# Minibinder mutants against the flagellar FliJ protein of Roseibium

Target: MRDLKKLQFLVESRERAARAEMEAAKRQHLQALQAEQRQGETVNEYRENAESRRRQRNRELLSAPASTSQLALNSLQFALSKEEINNEIAKLTTMTQITRDSEIVVEERGLALRHLVMKQKKLEELQKKIAKLHRRKDLHKSNSG

Starting binder: MTPAEIRLLDIVSDILDYVPEDDDESSERGDNIFYLVYGALKSGSIDLARAIKRVLAEGGLSPEEYEALKARVDEAMA

Predicted starting complex, target first:
Amino acid sequence: MRDLKKLQFLVESRERAARAEMEAAKRQHLQALQAEQRQGETVNEYRENAESRRRQRNRELLSAPASTSQLALNSLQFALSKEEINNEIAKLTTMTQITRDSEIVVEERGLALRHLVMKQKKLEELQKKIAKLHRRKDLHKSNSG
Amino acid sequence: MTPAEIRLLDIVSDILDYVPEDDDESSERGDNIFYLVYGALKSGSIDLARAIKRVLAEGGLSPEEYEALKARVDEAMA
Repeated sequence: MRDLKKLQFLVESRERAARAEMEAAKRQHLQALQAEQRQGETVNEYRENAESRRRQRNRELLSAPASTSQLALNSLQFALSKEEINNEIAKLTTMTQITRDSEIVVEERGLALRHLVMKQKKLEELQKKIAKLHRRKDLHKSNSG
Repeated sequence: MTPAEIRLLDIVSDILDYVPEDDDESSERGDNIFYLVYGALKSGSIDLARAIKRVLAEGGLSPEEYEALKARVDEAMA
């Protein structure tokens, strides 16, 4: 049956495409996880470096009399370090959201793929129904002769 | 396959979801729906469109099933 084969080919082609899309979504999710992990490490490095610089500056201020300008500069450097850390945390927050969104896409592509797999199974069962009907027709023709 | 033939085959694929695999009372409606499209599956896309219209008219669909299928048909044939 020619158009049933066309239908089977169409569903098979769509299953292959849906499988490729799910695999691509899984790769994108893995990339998002890795980027999030790297950014988490960057945030930790910024915090450690800022703490190290703060300790060193405080030791220097305690070792000699500090001018008003030196105290003002120390306060500015502290505020700038805090702003740098907050910027890196904001980037991490964005990457966490991208990771969550990409996980949802993987789930959506998986549901689409499962639907097409079930449709292929349905078409296979309908082929059996067609063969059964042709067998019954052939038996009636033979028995009536 | 033409894009029009693909759209019609997609509708037929959805229609075949109404054809149950098991024999029971719903199987009789399912067999009738199957036979309405069977000849068109042998013939080609002009007969597919006719078969789809016959399923809407004669398939014994519930009002919910009819409206869902008609919406798909209207969109595909627009």

None of these binders has been made or assayed; all structures and binding effects are computed predictions.

## 1. Y18G/E21F/D31E

Binding after Y18G/E21F/D31E is predicted to be weaker, and the starting binder remains the current lead. Before the changes, binder loop residue E21 rests against target K122 and E125, D31 in helix 2 forms a salt bridge with target K129, and Y18 in helix 1 makes no lasting contact. The mutant cannot be placed reliably on the target, and no single change can be blamed.

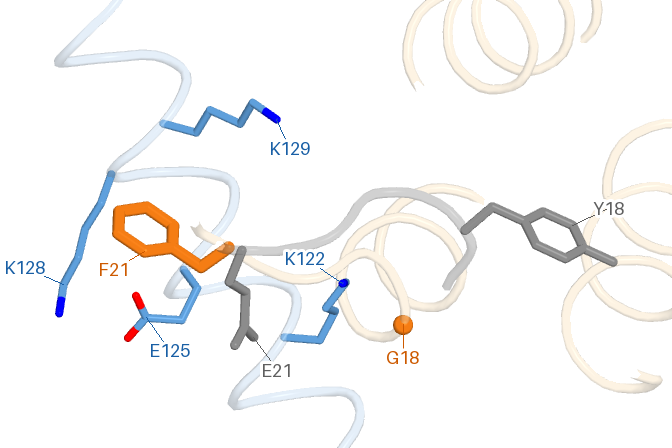
E21F and Y18G overlaid on the earlier pose near target K122, E125, K128 and K129, with old side chains gray, new ones orange and target residues blue. These views use one predicted model apiece and draw its polar contacts as dashes; the discussion ignores those that don't recur across predictions.

## 2. D10S

The predicted call on D10S is much better, and this mutant becomes the current lead. In helix 1, a salt bridge to target R14 gives way to a hydrogen bond. Binder D17 gains a hydrogen bond to target H115 and a salt bridge to K119, and binder V19 settles against target K122, while binder I6 loses its packing on target L10. The small, neutral serine may let the helix seat better while still offering arginine a polar partner.

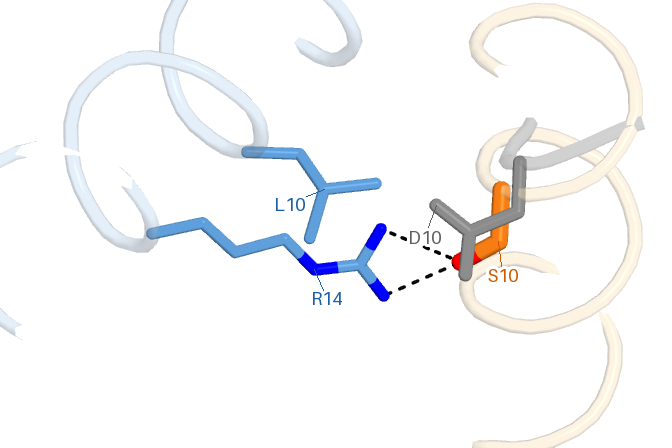
D10S beside target L10 and R14.

## 3. D17V

If the binder undergoes D17V, its complex is expected to form far less readily, so the change is dropped. In helix 1, D17 packs against and hydrogen-bonds to target H115, pairs with K119, and makes a backbone hydrogen bond with K122. Valine offers neither charge nor side-chain hydrogen bonding, which probably explains why no dependable binding arrangement emerges.

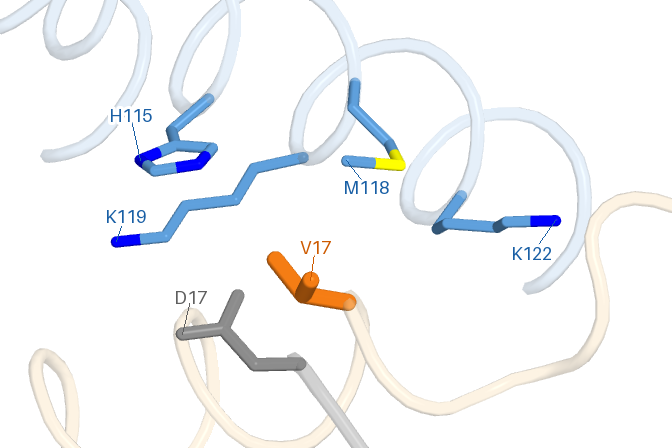
D17V among target H115, M118, K119 and K122.

## 4. A4S/R7E/V37A

The A4S/R7E/V37A mutant is predicted to bind more strongly and becomes the current lead. Binder positions 4 and 7 in helix 1 have no persistent target contact before or after, and V37A in helix 2 removes a marginal one with target L126. Binder E5 is no longer near the like-charged target D3, which may help, but binder L16 loses a backbone hydrogen bond to target K122 and binder Y38 leaves target M1. These contacts do not clearly explain the gain.

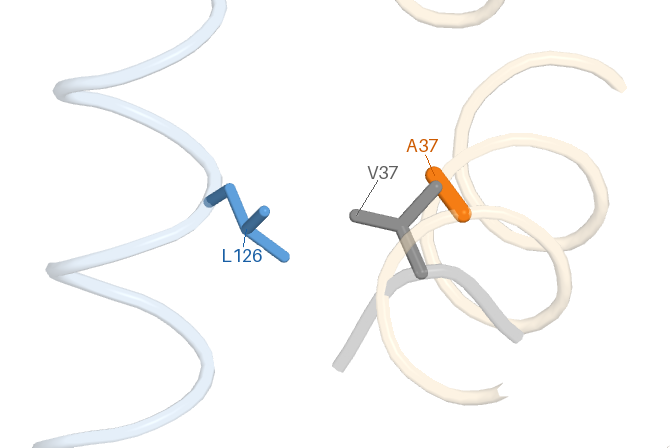
V37A near target L126.

## 5. E58S

Adding E58S should leave predicted binding about the same, and the current lead stands. Neither glutamate nor serine at this helix 3 position engages the target, consistent with the charge mattering little there.

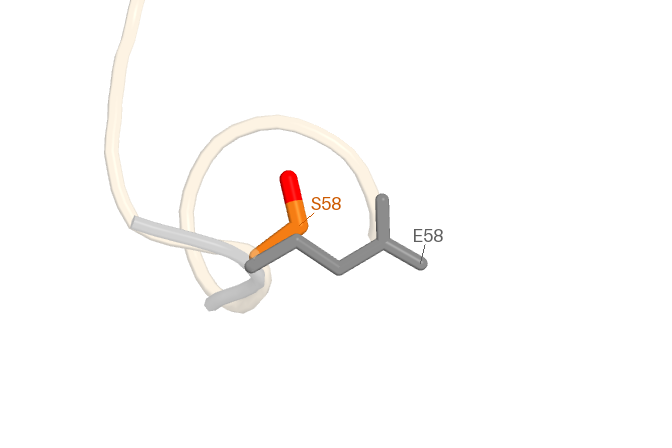
E58S, with no target residue close enough to draw.

## 6. S10G/V19L/F34H

In the model, S10G/V19L/F34H engages the target far less strongly than the current lead does and is set aside. Glycine gives up the hydrogen bond to target R14 and only grazes L10 and R14. Binder L19 keeps valine's packing and backbone hydrogen bond with target K122. In helix 2, binder H34 retains target E125, L126 and K129 but loses K122. The missing hydroxyl, glycine's poor helix propensity and the more polar ring could each contribute.

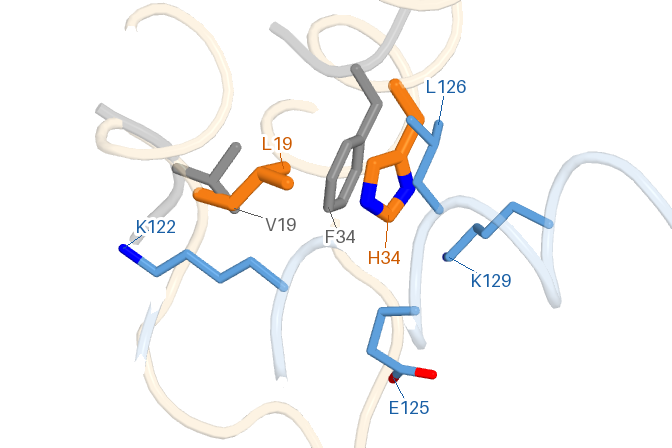
F34H and V19L beside target K122, E125, L126 and K129.

## 7. F34L

Binding after F34L is computed to be weaker, so phenylalanine stays for now. Its ring spans target K122, E125, L126 and K129, whereas leucine reaches only L126 and K129. In this background, the smaller side chain seems to cover less of the surface formed by target L126 and the nonpolar stems of its charged neighbors.

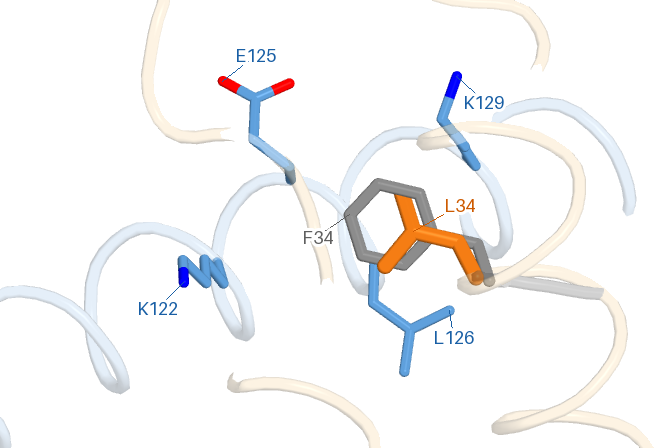
F34L against target K122, E125, L126 and K129.

## 8. S10A/E21K/Y38F

For S10A/E21K/Y38F, the predicted call is much worse, and none of the changes is kept. In the current lead, binder S10 hydrogen-bonds to target R14, binder E21 lies on target M118 and pairs with K122, and binder Y38 in helix 2 packs against target I130. The mutant has no trustworthy pose. Placing a lysine beside target K122 and removing serine's hydroxyl are plausible causes, though neither is isolated.

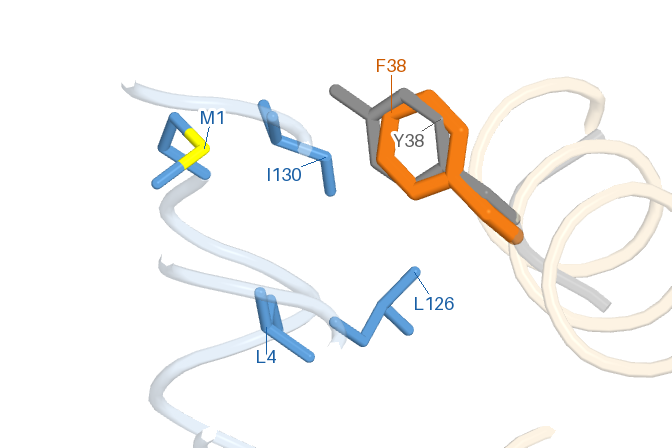
Y38F near target M1, L4, L126 and I130.

## 9. L8F/E25P/F34L

With L8F/E25P/F34L, the complex is expected to form more readily, and this mutant becomes the current lead. Binder positions 8 in helix 1 and 25 in the loop make no sustained target contact in either form. Binder L34 again loses target K122 but now holds E125 along with L126 and K129. Binder L16 gains packing on target L126, and binder Y35 on target K129 and L133. Since F34L alone is unfavorable, the accompanying changes probably compensate, perhaps by adjusting how the helices sit.

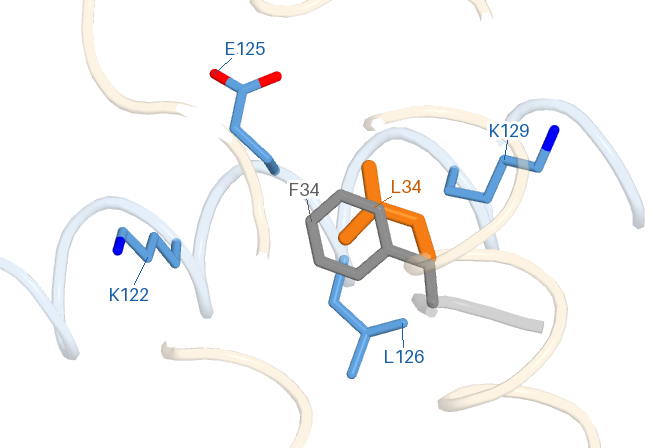
F34L with target K122, E125, L126 and K129.

## 10. L41A

The L41A mutant is predicted to bind less strongly and is not kept. In helix 2, L41 covers target M1, D3 and L4, whereas alanine only brushes D3, suggesting that this patch needs a larger nonpolar side chain. Binder D14 also loses its salt bridge to target K119, and binder L16 and Y35 come off target L126 and K129, respectively, although new contacts form with target K122 and K129.

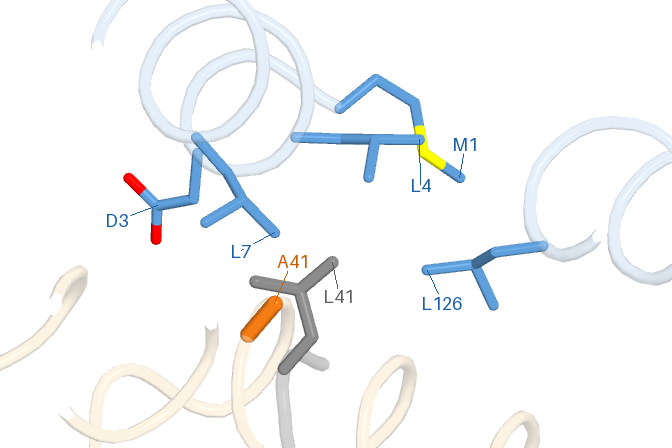
L41A near target M1, D3, L4, L7 and L126.

## 11. V55L

Adding V55L should make little difference to modelled binding, so valine stays. This conservative change lies in helix 3, and neither side chain reaches the target.

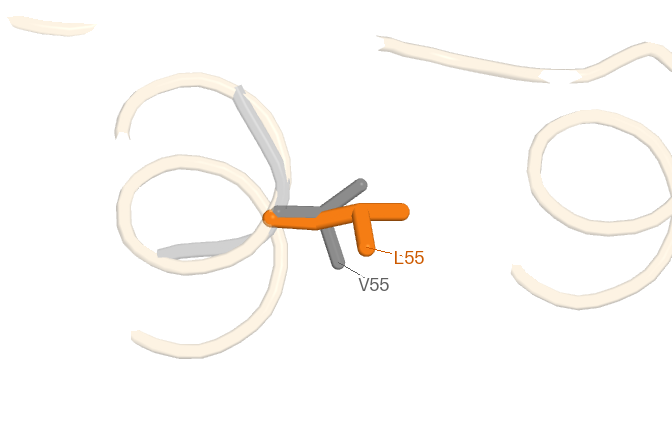
V55L, with no target residue within drawing range.

## 12. A37L

The A37L mutant is predicted to engage the target about as strongly as the current lead, which is retained. Leucine turns a glancing contact with target L126 into real packing, and binder V12 and L16 gain contacts too. However, binder D14 loses its salt bridge to target K119, binder Y35 leaves target K129, and binder L41 leaves target L4. The gains and losses may cancel.

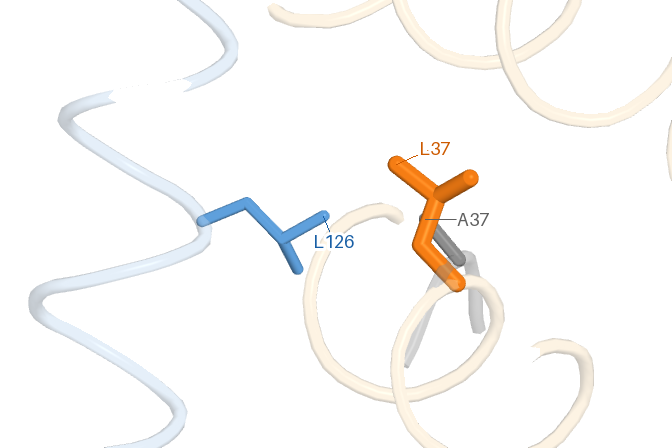
A37L next to target L126.

## 13. Y35H

Binding after Y35H is predicted to be about the same, and tyrosine stays. In helix 2, Y35 lies against target K129 and L133, while histidine keeps only K129. This position's contact with L133 therefore appears dispensable.

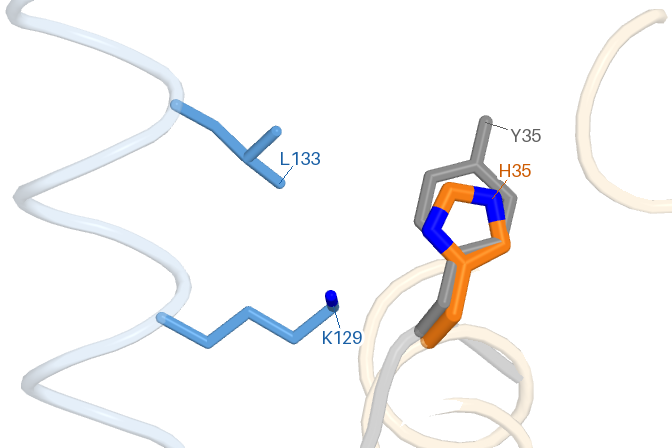
Y35H beside target K129 and L133.

## 14. E5N/V19W/L34Y

E5N/V19W/L34Y draws a predicted call of much worse and is discarded. Asparagine in helix 1 forfeits the salt bridge to target K6. Binder W19 keeps target K122 and adds E125, while binder Y34 touches the same residues as leucine. Binder M1 comes off target K6, binder S13 loses its backbone hydrogen bond to target K119, and binder L16 trades packing on target L126 for a backbone hydrogen bond to K122. The lost charge or the added bulk may be responsible.

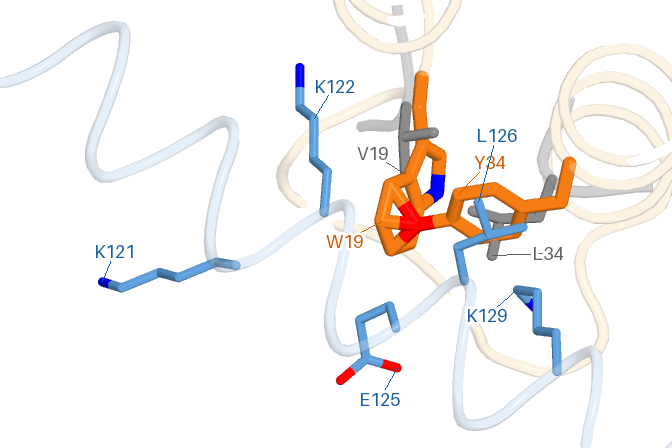
L34Y and V19W near target K121, K122, E125, L126 and K129.

## 15. I6V/L9E/L41F

If the binder undergoes I6V/L9E/L41F, complex formation is expected to be much less favorable, so the current lead stands. Beforehand, binder I6 skims target L10 and R14, binder L9 in helix 1 packs against target K6 and L7, and binder L41 covers target M1, D3 and L4. The mutant finds no convincing placement. A charge against target L7 or crowding by phenylalanine could explain this, but the effects cannot be separated.

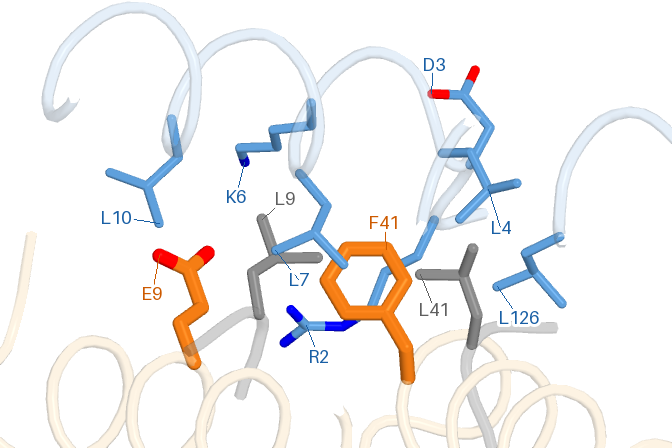
L41F and L9E near target R2, D3, L4, K6, L7, L10 and L126.

## 16. L9I/S10E/Y38L

The L9I/S10E/Y38L mutant probably binds less strongly, according to the model, and is not adopted. Binder I9 adds target D3 to K6 and L7, and binder E10 restores a salt bridge to target R14. Binder L38 keeps target I130 but loses M1 and L133. Binder E21 gains a salt bridge to target R114, while binder D14 and L16 lose target K119 and L126, respectively. Reduced packing may contribute, as may the return of an acid at position 10.

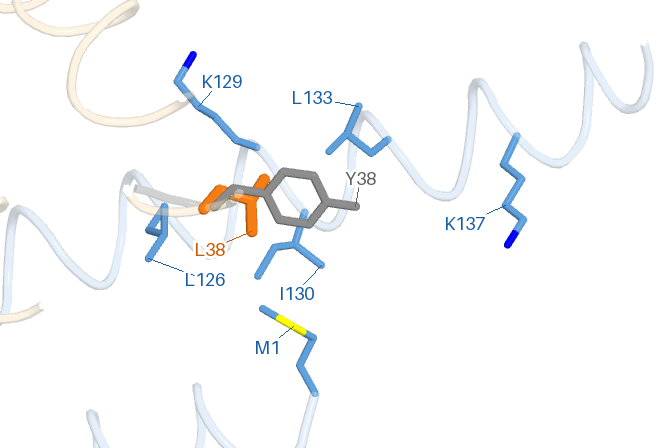
Y38L near target M1, L126, K129, I130, L133 and K137.

## Final design and target preferences

The best design overall is mutant 9, which carries A4S/R7E/L8F/D10S/E25P/F34L/V37A. It has a confidently modelled interface and is predicted to bind far more strongly than the starting binder.

Final binder: MTPSEIEFLSIVSDILDYVPEDDDPSSERGDNILYLAYGALKSGSIDLARAIKRVLAEGGLSPEEYEALKARVDEAMA

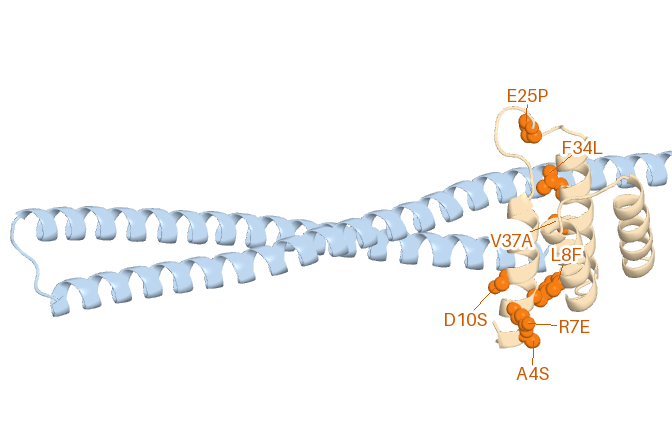
The final complex, with the target pale blue, the binder pale orange and side chains that differ from the start shown as orange spheres.

The predictions favor a binder that combines polar anchors with nonpolar packing. Single changes give the clearest evidence: serine rather than aspartate at binder position 10 facing target R14, aspartate at 17 facing target H115 and K119, and leucine at 41 over target M1, D3 and L4. Binder acids E5, D14, E21 and D31 pair with target K6, K119, K122 and K129, respectively, though none is varied alone.

Binder L9, L16, L34 and Y38 supply packing around target L7, L123, L126, I130 and L133. Position 34 favors a hydrophobic side chain, with the choice of leucine or phenylalanine depending on the surrounding sequence. Binder positions 35, 37, 55 and 58 tolerate the single changes tried.

The predictions argue against removing the acid at binder position 17 or shrinking 41 to alanine. Less certainly, since the evidence comes from combined changes, they disfavor losing the hydroxyl at 10, reversing the charge at 21, placing a charge at 9, and adding bulk at 19.